Target, a UPF0033 domain-containing protein from Aggregatibacter: MEYQLDTREYRCPLPLLMTKNAVNTLAPNDVLTVWLATESDIEDFRLFCEAQQLFIDFEDQAQRILKIKKKCE

Starting antibody Fv: VH: EVQLVQSGAEVKKPGESLKISCKGSGYSSTLYFIGWVRQMPGKGLEWMGLILMLSGRTEYSPSFQGQVTISADKSITTAYLQWSSLKASDTAMYYCARVDLDDMPAIVSWGQGTLVTVSS VL: DIVMTQTPLSSPVTLGQPASISCRSSQSLLLNGEYTMLSWLQQRPGQPPRLLIYEASTRASGVPDRFSGSGAGTDFTLKISRVEAEDVGVYYCMQGYQTPFTFGGGTKVEIK

This is the structural model for those sequences.
Amino acid sequence: MEYQLDTREYRCPLPLLMTKNAVNTLAPNDVLTVWLATESDIEDFRLFCEAQQLFIDFEDQAQRILKIKKKCE
Amino acid sequence: EVQLVQSGAEVKKPGESLKISCKGSGYSSTLYFIGWVRQMPGKGLEWMGLILMLSGRTEYSPSFQGQVTISADKSITTAYLQWSSLKASDTAMYYCARVDLDDMPAIVSWGQGTLVTVSS
Amino acid sequence: DIVMTQTPLSSPVTLGQPASISCRSSQSLLLNGEYTMLSWLQQRPGQPPRLLIYEASTRASGVPDRFSGSGAGTDFTLKISRVEAEDVGVYYCMQGYQTPFTFGGGTKVEIK
């Protein structure tokens, strides 16, 4: 399944917190598309995904979009 | 149990530098940030800024931007608050606070405080 | 920045009587119709602040049930149903909705 999370109207700490909560509900192979606010640092999200063993399937820094996928078992 | 232990009280003169610390223990996650809070004598609480322990990224309240430096050493779970040149008006109690990003809503744990006295 | 306005400034109460503290935010603290990013802190004399209530109404671990929080959106209330000697101190509301986090001006609760 594909899901979308728009964080563009929110400031720290909400974009990262909202992303954390959204990924907790993903099943394997689900894709979460996250829209980032101008003030959000994409590196924070990259490091978050790395720490949570999540897969960044696609990243567009200019449009500030990440596609995050839960790894399969 | 999460605990935050701050460095001891400081007595300084105007113009001197200072770095105080906040060491965390009792957790393994890096999904939190450490905030610094000033409390001037007899006054309320003021948020100074934070550091996201995951990345080392800092954010400052506008009134503290350029006035202090927040940093961290992730390998020892320690955050720092630093002045390059202290003023008498920096005399205050300084607290560190932990804000978790693991669960909703965030939970705030507090250090014991570091009293900084700046006088000539 | 979100402004937090707290009243009263001082709340002298008789032991065993209730106390009520109000906090208003300059914008809604409600996230997605679900989470309210409002906390209440207690600072006893000579001590660091301590979390009492988070998400407007959920008591932190170890907090007695005489403390209750209510409200949503922009208007919040902390109530102490029966004030005890150990409840003396300053109480702050705090928003965790966006940085810089901000605090109310504090309410001093004291026994008269």
């Amino acid at each position: 399944m594909e899901y979308q999370l728009d964080t563009r109207e929110y400031r720290c700490p909400l974009p990262l917190l909202m992303t954390k909560n959204a990924v907790n509900t993903l099943a394997p192979n689900d894709v979460l598309t996250v829209w980032l606010a101008t003030e959000s640092d994409i590196e924070d999200f990259r490091l978050f995904c790395e720490a949570q063993q999540l897969f960044i399937d696609f990243e567009d820094q200019a449009q500030r979009i990440l596609k995050i996928k839960k790894k399969c078992e | 149990e999460v605990q935050l232990v701050q460095s001891g009280a400081e007595v300084k003169k105007p113009g001197e530098s200072l770095k105080i610390s906040c060491k965390g223990s009792g957790y393994s996650s890096t999904l939190y940030f450490i905030g610094w809070v000033r409390q001037m004598p007899g006054k309320g609480l003021e948020w100074m800024g934070l550091i996201l322990m995951l990345s080392g990224r800092t954010e400052y309240s506008p009134s503290f931007q350029g006035q202090v430096t927040i940093s961290a050493d992730k390998s020892i779970t320690t955050a720092y608050l630093q002045w390059s040149s202290l003023k008498a008006s920096d005399t205050a109690m300084y607290y560190c606070a932990r804000v978790d990003l693991d669960d909703m809503p965030a939970i705030v744990s507090w250090g014991q405080g570091t009293l900084v006295t700046v006088s000539s | 920045d979100i402004v937090m306005t707290q009243t009263p400034l001082s709340s002298p109460v008789t032991l065993g009587q209730p106390a009520s503290i109000s906090c208003r935010s300059s914008q809604s603290l409600l996230l997605n119709g679900e989470y309210t990013m409002l906390s209440w802190l207690q600072q006893r004399p000579g001590q660091p602040p301590r979390l009492l209530i988070y998400e407007a109404s959920t008591r932190a671990s170890g907090v007695p049930d005489r403390f209750s929080g209510s409200g949503a959106g922009t208007d919040f209330t902390l109530k102490i149903s029966r004030v005890e000697a150990e409840d003396v101190g300053v109480y702050y509301c705090m928003q965790g909705y966006q940085t810089p986090f901000t605090f109310g001006g504090g309410t001093k609760v004291e026994i008269k």

The target site combines helical residues, including P13, L14, L16, L17, M18, K20, D44, L47 and F48, with loop residues Y10, R11, C12, E39 and D41. Binder residues are labelled heavy or light and numbered sequentially along each chain.

All structures and outcomes here are computed predictions, not measurements. Each mutant is compared with the parent sequence, the best design so far.

## Light 99 and 100

Q: Is light T99I/P100W a gain-of-affinity change?

A: No, predicted affinity falls. Light T99 makes backbone hydrogen bonds with target R11 and C12, whereas isoleucine only packs there. Light 100 stays peripheral, but replacing its proline may reshape the loop. Neither mutation is tested alone.

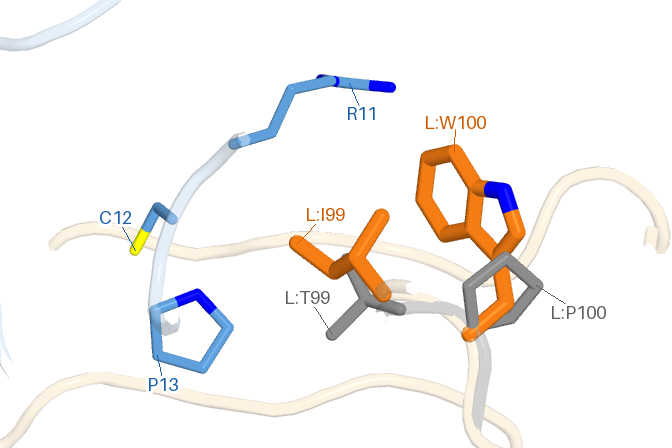
Light T99I/P100W near target R11, C12 and P13, with old side chains in gray overlaid on the new pose, new ones in orange and target residues in blue. Here and below, any dashes link polar atoms that lie close in one sampled model; only those that persist from model to model count as bonds in the text.

## Heavy 31

Q: Would heavy L31W disrupt binding?

A: Yes, modelled binding suffers. Leucine lies against target K20, F48 and Q52. Tryptophan keeps F48 and reaches L16 but leaves the other two, and its bulk may explain why heavy L54 loses target F48.

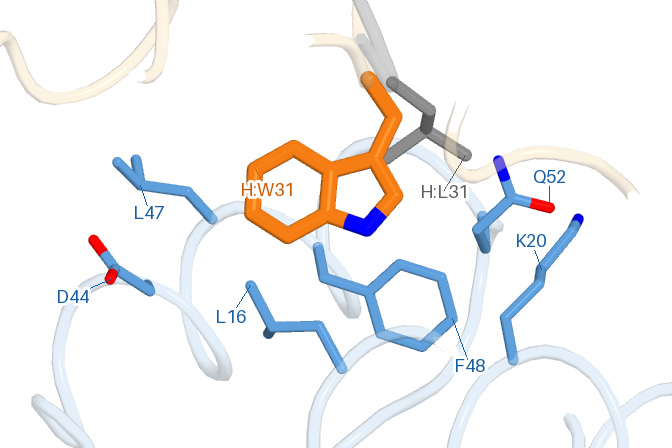
Heavy L31W among target L16, K20, F48 and Q52.

## Heavy 54

Q: Does the heavy L54G mutant lose affinity?

A: Yes, a loss is predicted. Leucine covers target L47 and F48, and glycine has no side chain to bury this hydrophobic patch. That is the likely cost, although the mutant cannot be placed reliably.

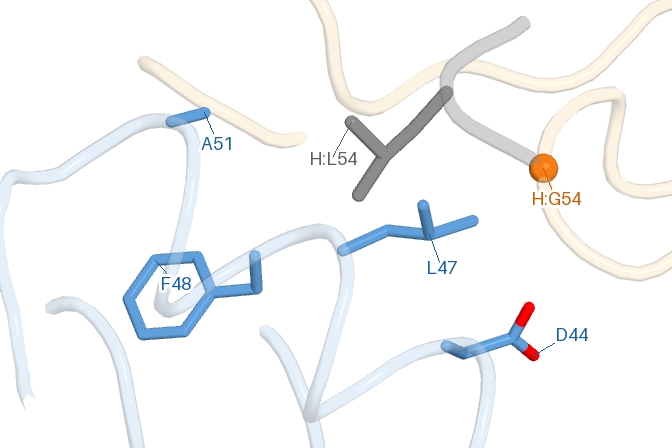
Heavy L54G with target D44, L47, F48 and A51.

## Heavy 55 and light 99

Q: Does heavy S55H/light T99Q weaken or strengthen the association?

A: It weakens the computed association. Histidine keeps serine's hydrogen bond to target D44 and adds packing, but neighbouring heavy L54 and R57 lose some of theirs. Glutamine bonds to the target C12 backbone without threonine's bond to R11. Either mutation could be responsible.

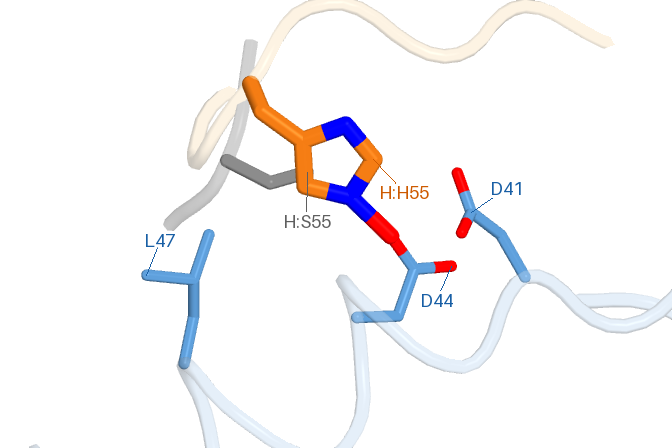
Heavy S55H beside target D41, D44 and L47.

## Light 96

Q: Is light G96S likely to hurt the interaction?

A: No, it is expected to help, and it joins the parent sequence. Both residues only graze target P13, so direct contact does not explain the gain. Serine may steady the loop. Elsewhere, heavy P105 replaces heavy L101 against target L17.

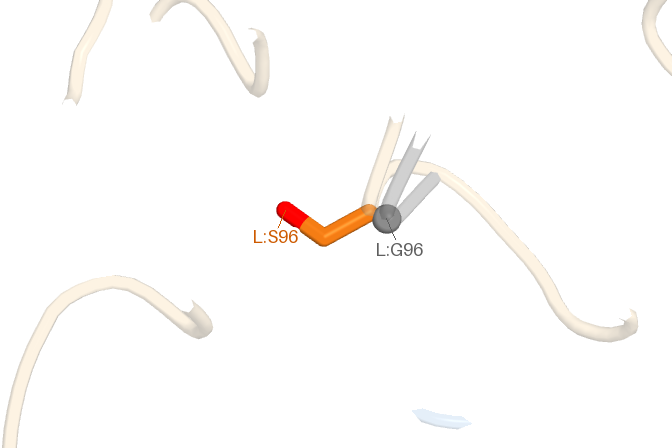
Light G96S, with no target residue near enough to draw.

## Heavy 33 and 105

Q: Is heavy F33Y/P105H beneficial, detrimental or neutral?

A: Detrimental, by prediction. Tyrosine keeps phenylalanine's contact with target P13 and adds C12, but histidine gives up proline's packing against target P13 and L17. Losing that compact ring may outweigh the added contact.

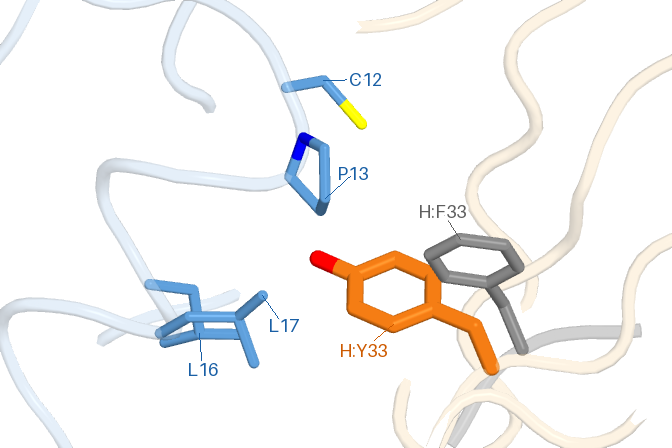
Heavy F33Y with target C12, P13, L16 and L17.

## Heavy 33 and 103

Q: Does heavy F33Y/D103F bring a gain in affinity?

A: Yes, predicted affinity improves, and both mutations are kept. Tyrosine again spans target C12 and P13. Heavy 103 only skims target L17 before and after, yet heavy L101 regains L17 and heavy M104 reaches target M18. The loop may sit better, though neither mutation earns sole credit.

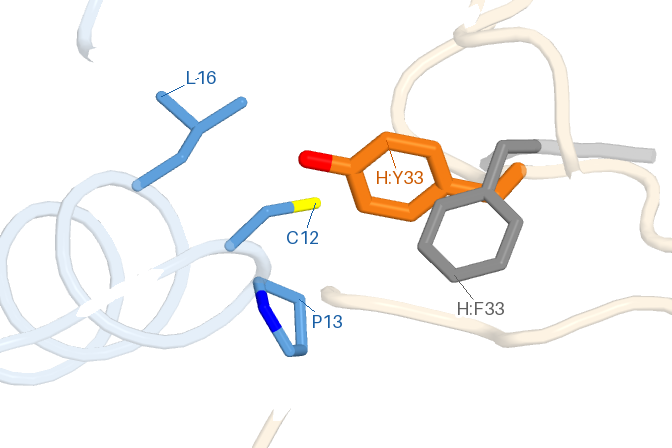
Heavy F33Y with target C12, P13 and L16.

## An aromatic at heavy 54

Q: Would heavy L54Y disrupt binding?

A: Yes, predicted binding is severely disrupted. No dependable pose emerges, so one can only infer that a larger, polar-tipped ring fits poorly where leucine meets target L47 and F48.

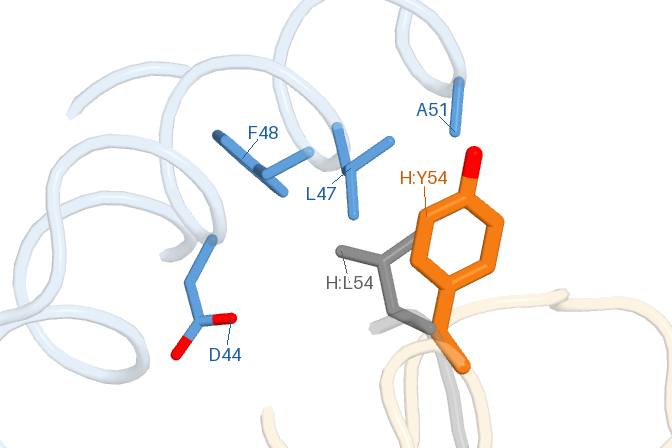
Heavy L54Y near target D44, L47, F48 and A51.

## Valine at heavy 54

Q: Does the heavy L54V mutant lose affinity?

A: Yes, the computed loss is large. Valine retains target L47 but not F48, and heavy L31 slips off target K20. Hydrophobicity alone seems insufficient here without leucine's reach and shape.

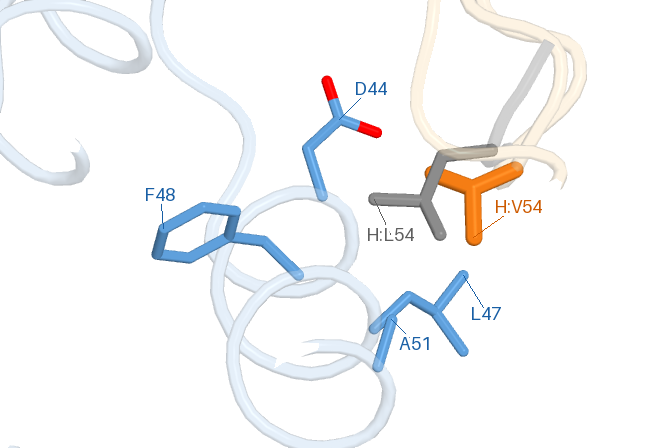
Heavy L54V beside target D44, L47, F48 and A51.

## Glycine at heavy 103

Q: Does heavy F103G weaken or strengthen the association?

A: It weakens the modelled association. Neither residue makes much contact, but with glycine, heavy M104 leaves target M18 and N21. A more flexible loop may hold that methionine less well.

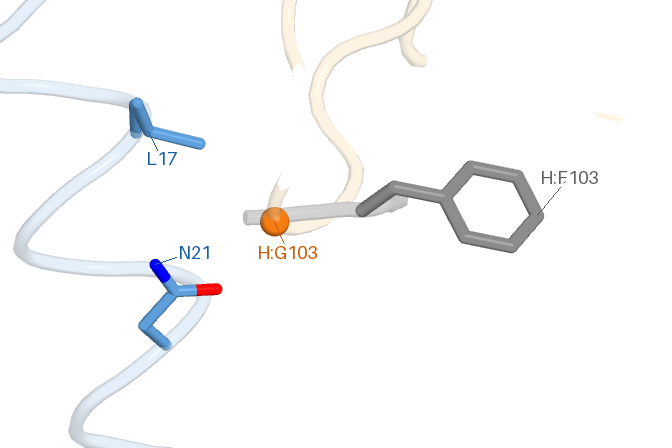
Heavy F103G near target L17 and N21.

## Tyrosine at heavy 103

Q: Is heavy F103Y likely to hurt the interaction?

A: No, the predicted interaction stays about the same, and the parent sequence keeps phenylalanine. Both rings merely brush target L17, which may leave room for a hydroxyl. A salt bridge from heavy R57 to target D41 disappears without evident cost.

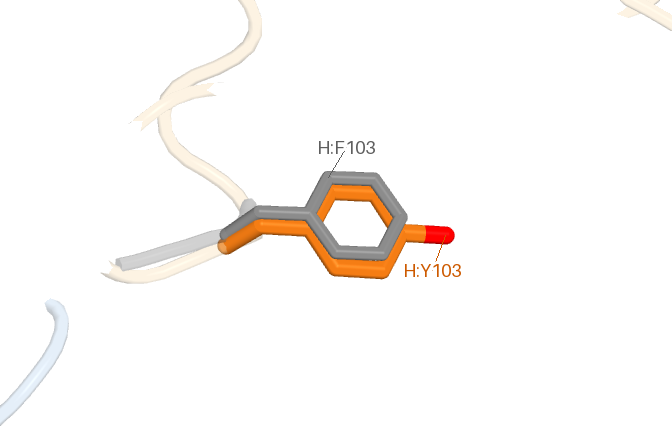
Heavy F103Y, with no target residue within drawing range.

## Light 97

Q: Which label fits light Y97L: beneficial, detrimental or neutral?

A: Strongly detrimental in the prediction. Tyrosine rests against target Y10 and L14, while leucine loses Y10 and scarcely reaches L14. A broad ring seems necessary to span the pair.

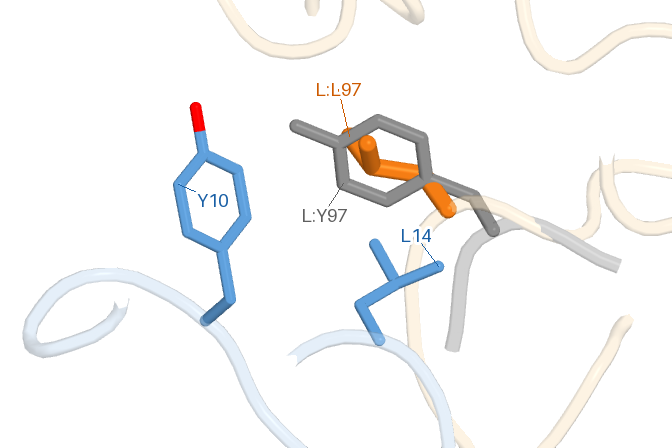
Light Y97L with target Y10 and L14.

## Light 101

Q: Is light F101Y a gain-of-affinity mutation?

A: No, it reduces predicted affinity. Both rings sit against target P13, so the contacts offer no explanation. Burying a hydroxyl without a partner is one possible cost.

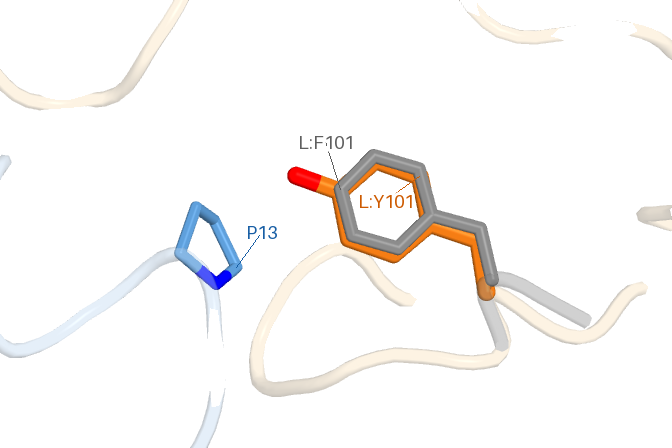
Light F101Y beside target P13.

## Light 37

Q: Would light M37F disrupt binding?

A: No, it enhances modelled binding and enters the parent sequence. Methionine hardly reaches target L14 and L17, whereas phenylalanine packs against both. Covering these leucines apparently outweighs a lost hydrogen bond from light N32 to target Y10.

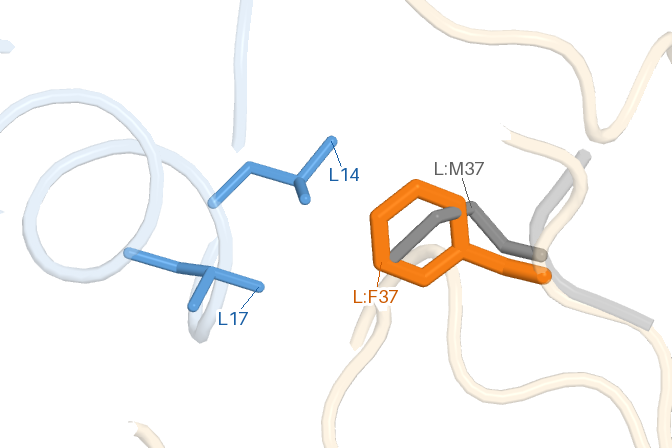
Light M37F with target L14 and L17.

## Heavy 31 and 104

Q: Does the heavy L31G/M104F mutant lose affinity?

A: Yes, predicted affinity drops sharply. Glycine abandons leucine's contacts with target K20 and F48, and heavy D102 loses its salt bridge to K20. Phenylalanine retains methionine's partners, target L17, M18 and N21. This points toward the glycine, though it is not tested alone.

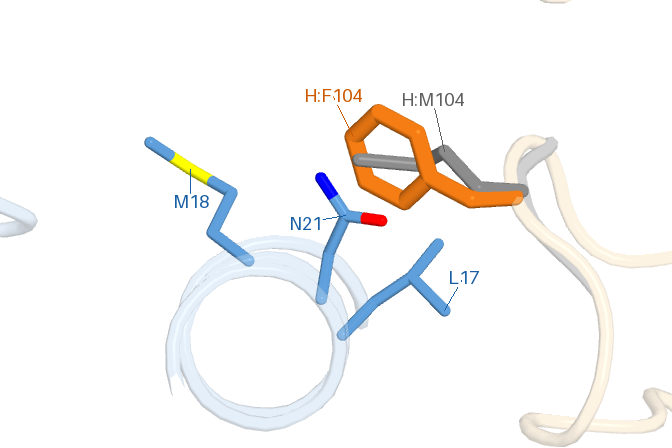
Heavy M104F near target L17, M18 and N21.

## Heavy 58 and 106

Q: Does heavy T58A/A106S weaken or strengthen the association?

A: Neither, by prediction, so the parent sequence stands. Before and after, heavy 58 has no lasting target contact and heavy 106 only brushes target L17, which probably explains the tolerance.

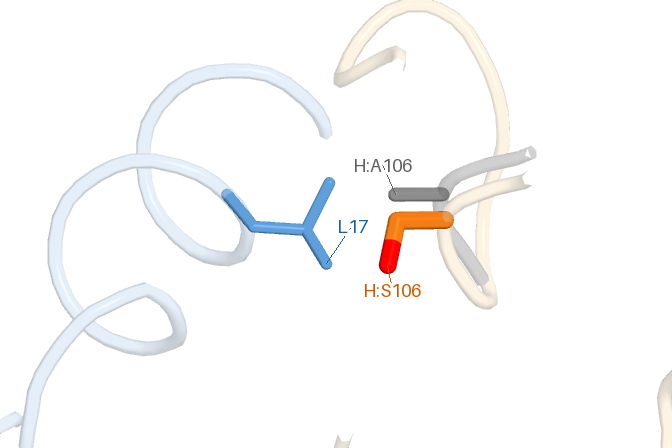
Heavy A106S near target L17.

## Heavy 57

Q: Is heavy R57Q likely to hurt the interaction?

A: Yes, it is expected to. Glutamine still lies against target D41 and D44 but cannot form arginine's salt bridge with D44, suggesting that this acidic patch favors positive charge. Heavy L50 and M104 also lose packing.

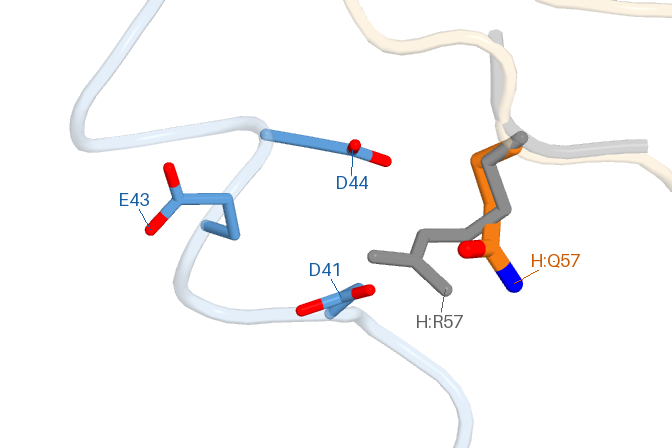
Heavy R57Q with target D41, E43 and D44.

## Heavy 54 and light 97

Q: Is heavy L54A/light Y97R beneficial, detrimental or neutral?

A: It is predicted to be highly detrimental, and the pose is too uncertain to read. Alanine probably cannot cover target L47 and F48 as leucine does, while arginine puts a charge where tyrosine meets target Y10 and L14. Their separate costs are unknown.

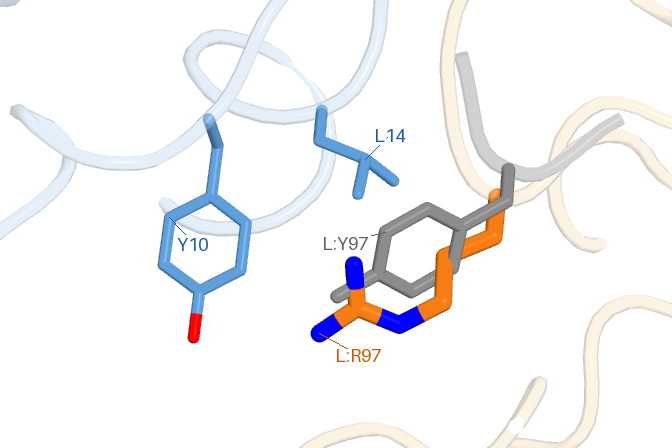
Light Y97R with target Y10 and L14.

## What this target wants

The best design carries heavy F33Y/D103F and light M37F/G96S, and is predicted to bind far better than the start.

Its sequence: VH: EVQLVQSGAEVKKPGESLKISCKGSGYSSTLYYIGWVRQMPGKGLEWMGLILMLSGRTEYSPSFQGQVTISADKSITTAYLQWSSLKASDTAMYYCARVDLDFMPAIVSWGQGTLVTVSS VL: DIVMTQTPLSSPVTLGQPASISCRSSQSLLLNGEYTFLSWLQQRPGQPPRLLIYEASTRASGVPDRFSGSGAGTDFTLKISRVEAEDVGVYYCMQSYQTPFTFGGGTKVEIK

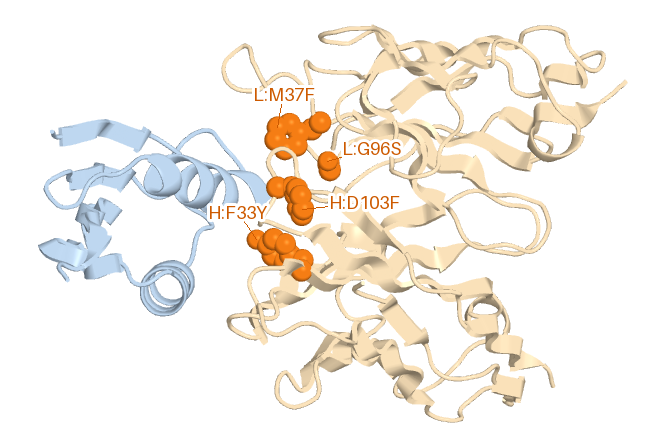
The final complex, with the target pale blue, the binder pale orange and side chains that differ from the start as orange spheres.

The predictions favor closely fitted hydrophobic side chains: leucines at heavy 31 and 54 around target F48, tyrosine at light 97 across target Y10 and L14, and phenylalanines at light 37 against target L14 and L17 and at light 101 against target P13. They also favor heavy Y33 together with an aromatic at heavy 103, which may support heavy M104 on the target helix.

The favored polar contacts run from heavy S55 and R57 to target D44, from heavy D102 to target K20, and from the light T99 backbone to target R11 and C12.

The predictions argue against resizing heavy L31 or L54, removing the ring at light 97, adding a hydroxyl at light 101, placing glycine at heavy 103 or neutralizing heavy R57. Replacing light P100 or heavy P105 also looks risky, though that evidence comes only from paired mutations.